Engineer: The target is a DeoR/GlpR family DNA-binding transcription regulator from Rhizobiaceae, and the binder is a 76-residue minibinder.

Target sequence: TATLDCWIFITHGSTALAVAKALNDGPAVSVMTNMPAIAEVLQSGLKHRVTLTGGEYDYANGALMGEQVLEAISECIFDTAIIAAYGVDPVHGLVESSKYLQRFKRLLFERSRRRIFVADHSKFGASGAYVSASLSDIGTIVTDEPPPARFADGFKDAGVRVVYPQKNDTNNMEENTNGQ

Starting design: MTRDERFDRLVERFNRRYPRYAASIDRLDDSEIYALFLVSRASGRSVFLSLILPGFDPDLIVDRLEANVDRAEAAR

Structure prediction before any mutation:
């Protein structure tokens, strides 16, 4: 059966929504999210326990925002946080467009045993004024394409594992995962 | 056979049957969380990206991949 202690936070974002849709094929999990669309797709399976954080609806992000979101997160410890990245900087790590999003991501970082960042290729090099996680704190990023070459040294030095689809005729199989 | 080996074999079987696509699966950490990918060889673009959590039945991997092939073909 599903692990009853699998407590997951899933952030807003289109990549995170796609990941959430796929959870309906797996065992029952407990999920907290700030994105109503994620709650809707998970409820279609009628097996997951889903909690919305509360907060004010933000039309631009399609998500609940504000201090109520932070309060909900601060009262929990999650086994896994699935976090959609706003931007990835090759030197500074994960970056955000606002101080609120910085606080949001940092709190999730503090309140989760494991963090899995999901980002499509457009996020690598996106601008952001606020650092939410240093390179050394990222751990694992799952993405749709290899990041630009300028990211390689920083990721390697910081121990960031980047996971993306395998393609034939790359240098070799070990380089495809970037994992150690 | 380990779960890693079972996943790998099932993905290899899928890839032999569906040469217009490329599926792959990568273990993310010791907790048995995996990333599952499906890419169209014609476009080179990702069709499907998912996370597989502990407790997922490996035998459902092919069904999940086939459903996404069907969806991708219907959209063409």
């Amino acid at each position: 059966t599903a692990t009853l202690d699998c407590w997951i936070f899933i952030t807003h974002g289109s990549t995170a929504l796609a990941v959430a849709k796929a959870l309906n094929d797996g065992p029952a999990v407990s999920v907290m999210t700030n994105m109503p669309a994620i709650a809707e797709v998970l409820q279609s399976g009628l097996k997951h326990r889903v909690t919305l954080t509360g907060g004010e609806y933000d039309y631009a992000n399609g998500a609940l925002m504000g201090e109520q979101v932070l309060e909900a997160i601060s009262e929990c410890i999650f086994d896994t946080a699935i976090i959609a990245a706003y931007g990835v900087d090759p030197v500074h790590g994960l970056v955000e467009s606002s101080k609120y999003l910085q606080r949001f991501k940092r709190l999730l970082f503090e309140r989760s045993r494991r963090r899995i960042f999901v980002a499509d290729h457009s996020k690598f090099g996106a601008s952001g004024a606020y650092v939410s996680a240093s390179l050394s704190d990222i751990g694992t990023i799952v993405t749709d394409e290899p990041p630009p070459a300028r990211f390689a040294d920083g990721f390697k030095d910081a121990g960031v594992r980047v996971v993306y689809p395998q393609k034939n005729d790359t240098n070799n199989m070990e380089e495809n995962t970037n994992g150690q | 056979m380990t779960r890693d080996e079972r996943f790998d074999r099932l993905v290899e079987r899928f890839n032999r049957r569906y040469p217009r696509y490329a599926a792959s699966i990568d273990r993310l950490d010791d907790s048995e969380i995996y990333a599952l990918f499906l890419v169209s060889r014609a476009s080179g673009r990702s069709v499907f990206l998912s996370l597989i959590l502990p407790g997922f039945d490996p035998d459902l991997i092919v069904d999940r991949l086939e459903a996404n092939v069907d969806r991708a073909e219907a959209a063409r």

How does this design sit?

Analyst: Every structure and effect described here comes from a computer prediction, not from measurement. The binder's L28, in a loop, and F37, in strand 2, cover a nonpolar patch around target V142 and V163. L51, in binder strand 3, lies against target V19, I82 and I116. Backbone hydrogen bonds join binder R27 and L28 to target R161, and binder G44 to target K167. Salt bridges link binder D29 to target R114, and binder R64 to target D25.

Engineer: That is our working design, and all replacements are on the binder. The first mutant has R27E and L51W. R27, in strand 1, makes that backbone bond to target R161, and L51 has those nonpolar neighbors. What happens?

Analyst: The calculation strongly disfavors it and finds no reliable binding arrangement. Tryptophan may be too bulky for the leucine's site, though the charge reversal could also matter.

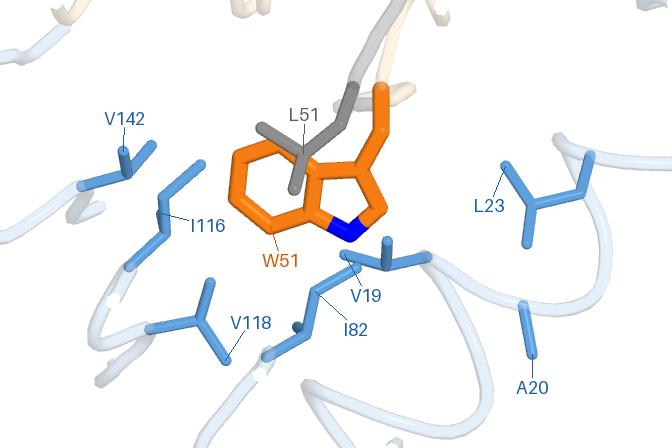
L51W overlaid on the working design's pose near target V19, I82 and I116, with the old side chain gray, the new one orange and target residues blue. The close-ups each come from a single predicted structure, whose polar contacts are dashed; the text goes by what most predictions agree on, which may be fewer bonds.

Engineer: What about S24E, S31G and F37L? S24 grazes target P165 and Q166, S31 brushes target R114, and F37 rests on target V142, V163, Y164 and P165.

Analyst: This mutant is heavily disfavored, and its placement is uncertain. Leucine plausibly covers less of that broad patch than a phenyl ring does, but the added charge and the flexible glycine are also suspects.

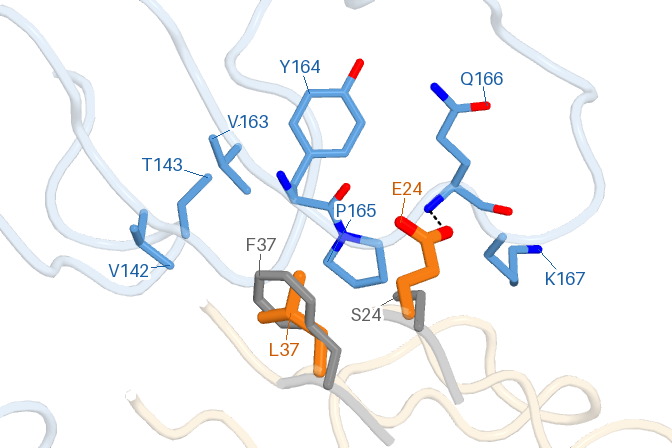
F37L and S24E beside target V142, V163, P165 and Q166.

Engineer: Take L51K, F56W and R64K. Besides L51's site, this involves loop residue F56, against target D25 and G26, and R64 of helix 2, paired with target D25.

Analyst: It is disfavored by a wide margin, with no convincing docked position. The likeliest cost is putting a charged lysine among the target's valine and isoleucine side chains.

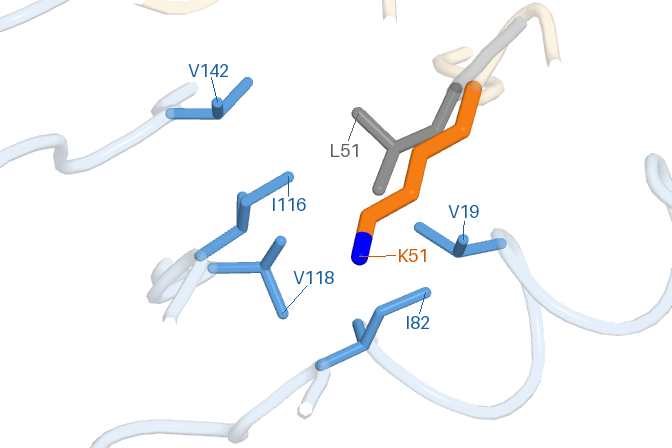
L51K overlaid on the working design's pose, among target V19, I82 and I116.

Engineer: Suppose we make L28M, F37W and L51V. L28 touches target I116, V142 and V163, sharing the isoleucine with binder L51 and the valines with binder F37.

Analyst: The calculation sharply disfavors the combination and cannot place it confidently. All three side chains stay hydrophobic, which suggests that shape matters here as well as polarity.

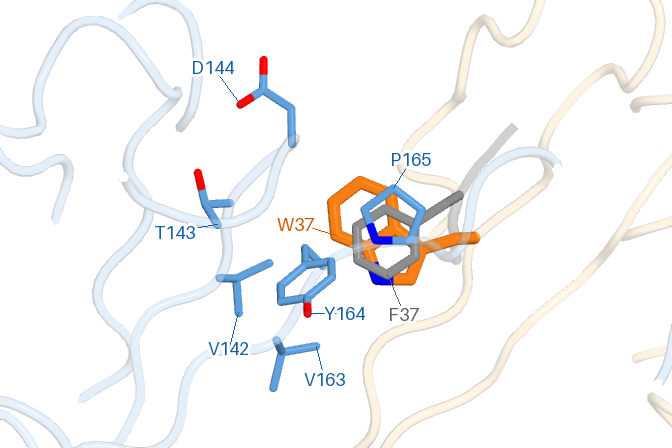
F37W with target V142, V163, Y164 and P165.

Engineer: How do L49Y and S50V fare? Both are in strand 3, where L49 contacts target V142 and T143, and S50 just reaches target A22.

Analyst: They are disfavored. Y49 keeps the leucine's partners, adds target T15 and D144, and hydrogen-bonds to the backbone of target A119, while V50 settles against target A22. However, binder G44 loses its bond to target K167. Fitting the larger residues may disturb the strand enough to outweigh the added contacts.

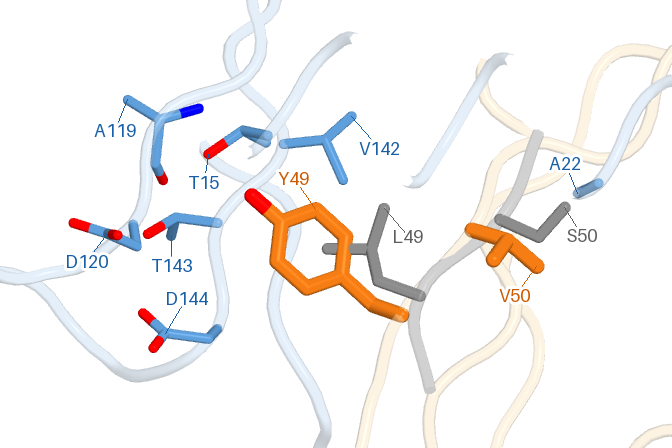
L49Y and S50V near target T15, A22, A119 and D144.

Engineer: And I33L with V39L? Loop residue I33 lies against target R114 and I116, and V39 in strand 2 meets target P165.

Analyst: The pair is disfavored by the calculation. L33 retains the same partners and L39 extends to target K167, but the bond from binder G44 to that lysine disappears again. The longer side chain at 39 may interfere with it.

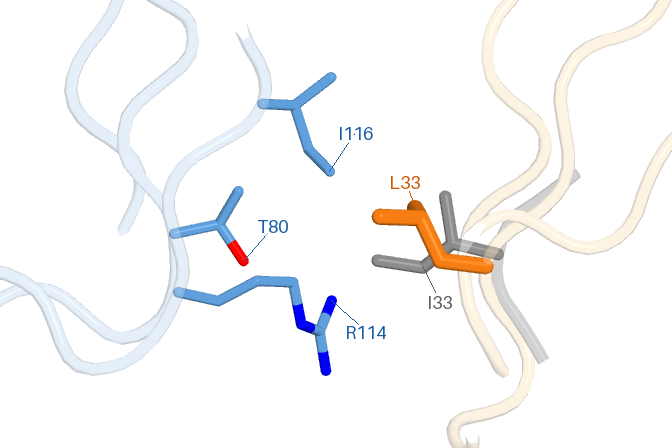
I33L beside target T80, R114 and I116.

Engineer: Consider L28F, F37N and P54N. L28 and F37 share target V142 and V163, while P54, in a loop, skims target P27.

Analyst: That mutant is strongly disfavored, and no dependable complex emerges. Small, polar asparagine is probably a poor substitute for the ring at 37, and phenylalanine may crowd position 28.

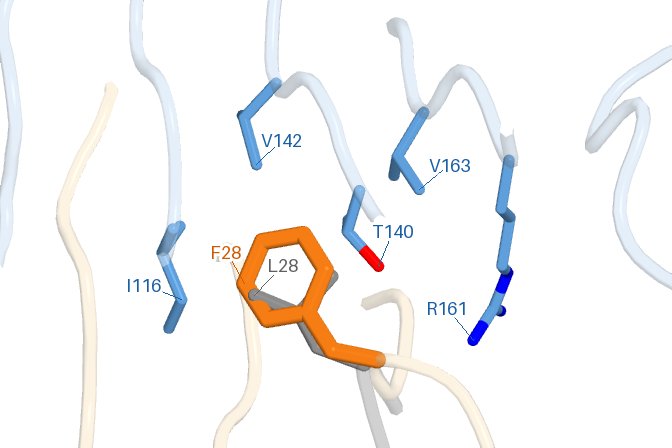
L28F overlaid on the working design's pose, near target I116, V142 and V163.

Engineer: What of L28A, A35Q and L51R? The leucines both touch target I116, and A35 in strand 2 lightly contacts target V142 and V163.

Analyst: The calculation heavily disfavors these, leaving the binding mode unresolved. Alanine removes most of a leucine's surface, while glutamine and arginine bring polar groups to nonpolar sites, so any of them could contribute.

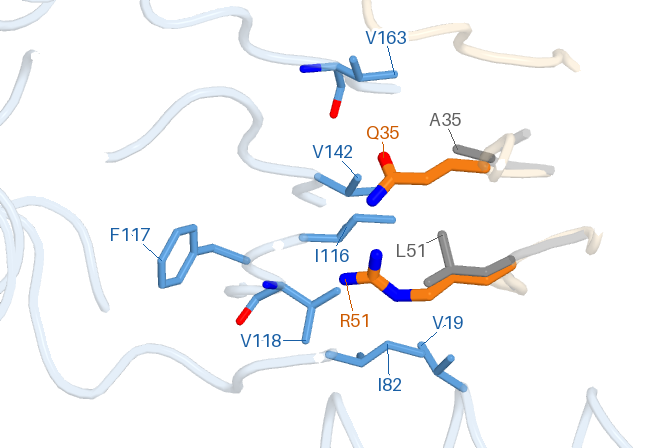
L51R and A35Q overlaid on the working design's pose, with target V19, I116, V142 and V163.

Engineer: Next are D29T and F37Y. D29 forms the loop's salt bridge to target R114, and F37 spans target V142 and V163 through P165.

Analyst: They are greatly disfavored, with no trustworthy pose. Threonine cannot keep the charge pair, and the tyrosine hydroxyl may lack room or a partner. The two effects cannot be separated.

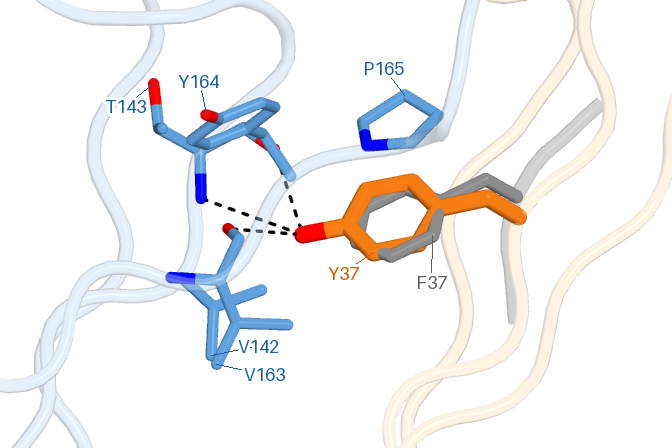
F37Y against target V142, V163, Y164 and P165.

Engineer: Try L53I, F56N and R64F. Loop residue L53 touches target L23, F56 covers target D25 and G26, and R64 pairs with that aspartate.

Analyst: This set is disfavored. I53 still meets target L23, but N56 only brushes the surface. F64 lies on target A22 and D25 without a salt bridge. Losing that charge pair and the ring at 56 probably accounts for the decline.

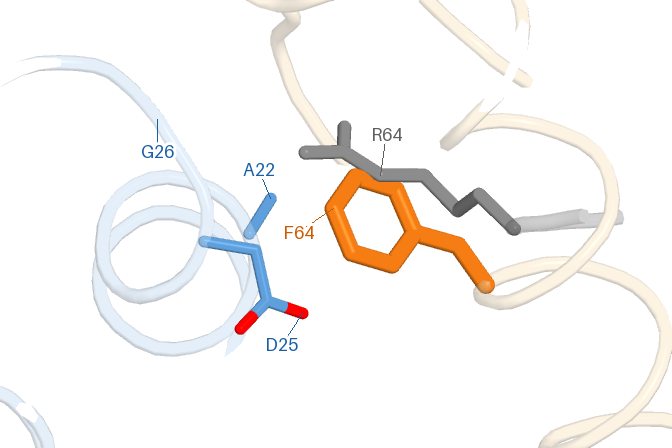
R64F near target A22, D25 and G26.

Engineer: What happens with L49E, S50W and R64Y? L49 sits on target V142 and T143, S50 is just within reach of target A22, and R64 bridges to target D25.

Analyst: The calculation strongly disfavors the mutant and gives it no clear position. Glutamate near target D144 could be repelled, tryptophan may not fit, and tyrosine gives up the salt bridge.

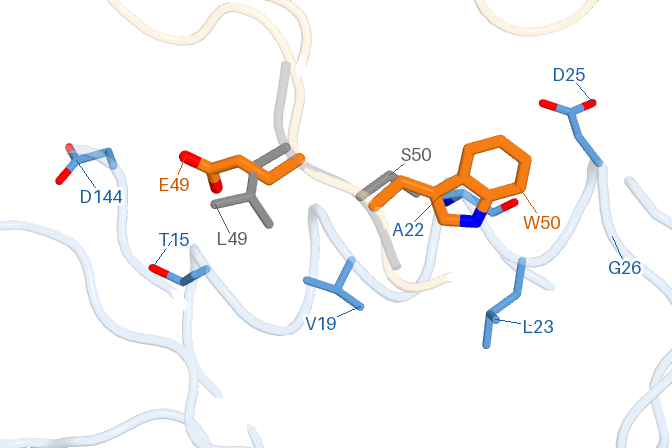
S50W and L49E with target T15, V19, A22 and D144.

Engineer: How about F37W with L51M? F37 occupies the patch around target V163, and L51 the one around target I82.

Analyst: These are sharply disfavored, and the complex is again uncertain. Every replacement so far at either position has accompanied a large loss, suggesting closely fitted sites, although none has come alone.

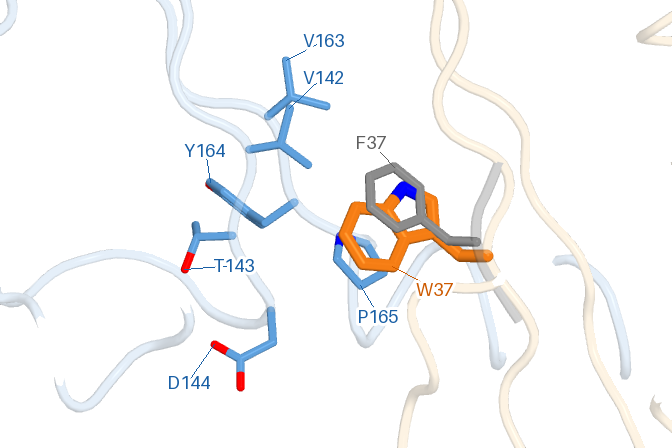
F37W beside target V142, T143, V163 and P165.

Engineer: Now D26E, L53F and F56Y. D26 in strand 1 rests on target V163, L53 on target L23, and F56 on target D25 and G26.

Analyst: The calculation favors this mutant, and it becomes the working design. E26 keeps its contact and forms a salt bridge with target R161. F53 reaches target I8 and I82 as well as L23, while Y56 preserves the old ring's contacts. Fuller nonpolar packing and the longer acid's reach are both plausible reasons, but neither is isolated.

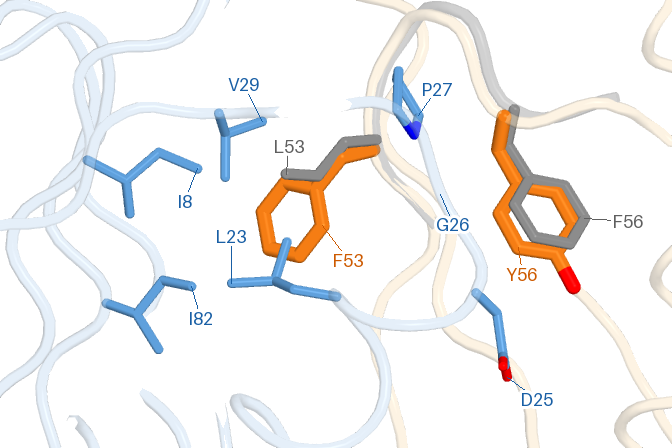
L53F and F56Y among target I8, L23, D25, G26 and I82.

Engineer: From there, take R27W and I33E. R27 has its backbone bond to target R161, and I33 leans on target R114 and I116.

Analyst: The pair is heavily disfavored, without a credible docking arrangement. Despite the nearby arginine, glutamate may suit the site poorly because it cannot replace isoleucine's nonpolar packing. The tryptophan may contribute too.

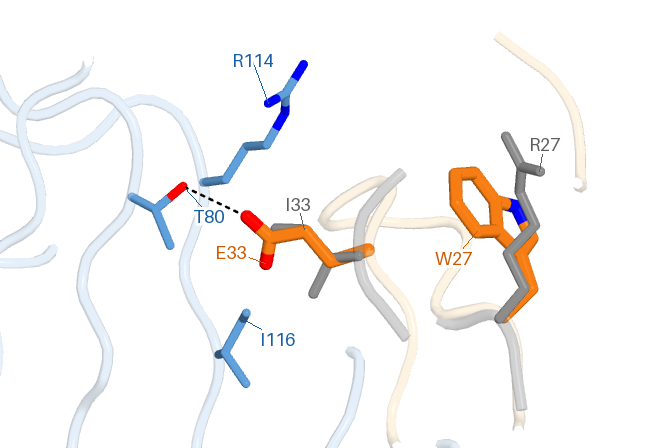
I33E and R27W with target T80, R114 and I116.

Engineer: And D29H, A35T and L60M? In the working design, D29 pairs with target R114, A35 rests on target V142, and L60 in helix 2 grazes target D25.

Analyst: They are disfavored by a large margin, and the binder has no reliable placement. Both mutants that remove D29 fare badly, so its charge may matter, though a branched threonine could also crowd position 35.

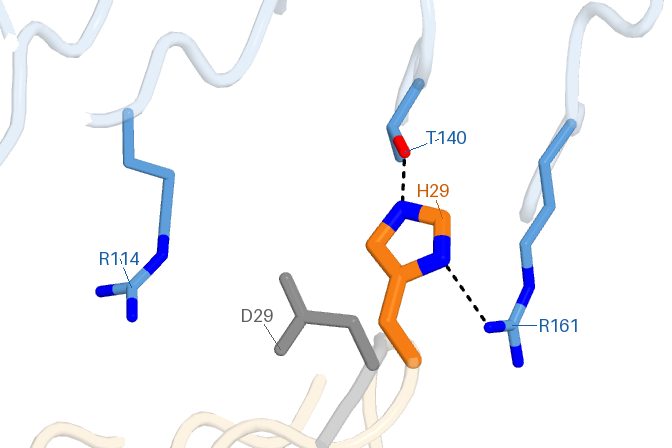
D29H near target R114, T140 and R161.

Engineer: What do S24Q and S50A do? S24 in strand 1 only skims target P165 and Q166, as S50 does target V19 and A22.

Analyst: They are favored by the calculation, and both join the working design. Q24 lies along target P165 and Q166 and hydrogen-bonds to the latter's backbone, while A50 stays in light contact. Binder S46 gains a bond to the backbone of target D144, and binder F48 meets target T15 and V19. Meanwhile, binder L49 leaves target V142 and T143, and binder S31 loses a bond to target R114. Glutamine's reach may help, as may the rearranged contacts of strand 3.

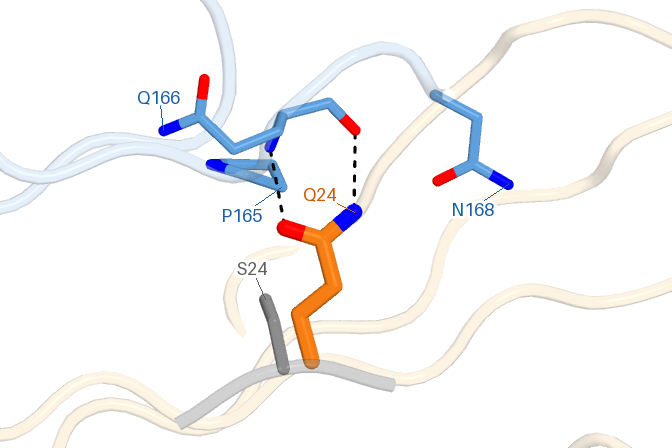
S24Q beside target P165, Q166 and N168.

Engineer: Consider V39Y, V47T and R64K. V39 touches target P165, V47 in strand 3 has no consistent partner, and R64 contacts target A22 while pairing with target D25.

Analyst: The calculation strongly disfavors this mutant. The binder shifts, and neither Y39 nor T47 holds a stable contact, although K64 keeps the salt bridge. Binder G44 and S46 lose their bonds to target K167 and D144. As with V39L, a larger residue at 39 may unsettle this edge.

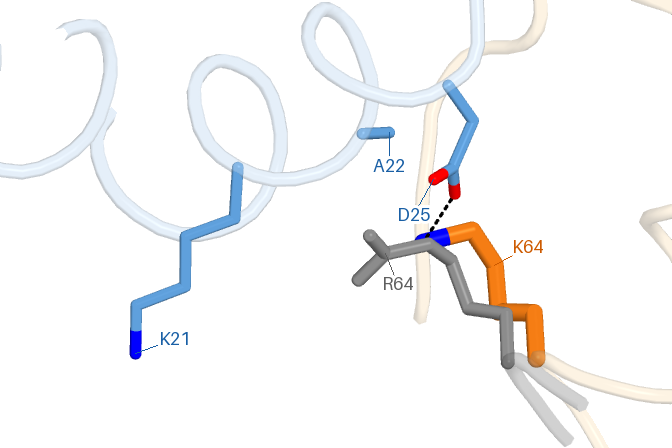
R64K with target K21, A22 and D25.

Engineer: Which design comes out best overall?

Analyst: The one carrying S24Q, D26E, S50A, L53F and F56Y. It is strongly favored over the start, and its interface is predicted with confidence.

Final design: MTRDERFDRLVERFNRRYPRYAAQIERLDDSEIYALFLVSRASGRSVFLALIFPGYDPDLIVDRLEANVDRAEAAR

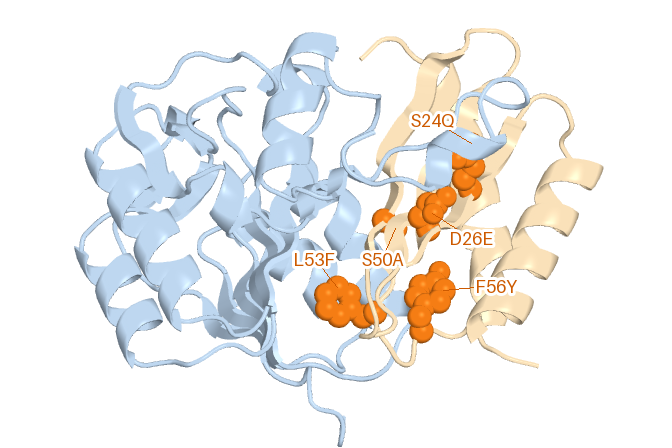
The whole final complex, with the target pale blue, the binder pale orange and the side chains that differ from the start as orange spheres.

Engineer: So what does this target want from a binder?

Analyst: The predictions favor closely fitted nonpolar side chains at the center. Binder L28 and F37 cover target V142 and V163, binder I33 and L51 meet target I116, and binder F48 spans target T15, V19 and V118. A phenylalanine at binder 53 reaches target I8, L23 and I82.

Around that center, they favor a compact V39, a ring at binder 56 and a positive charge at binder 64, the latter two beside target D25. Hydrogen bonds secure the edges, from binder Q24 and S46 to the target backbone, and from binder R27, L28 and G44 to target R161 and K167. Acids remain at binder 26 and 29, although their salt bridges are not evident in the final complex.

The predictions argue against charge in the nonpolar sites, reshaping binder 28, 37 or 51, and enlarging binder 39. Extra contacts are not favored where the G44 backbone bond is lost. Because every mutant combines replacements, each preference for a single position remains an inference.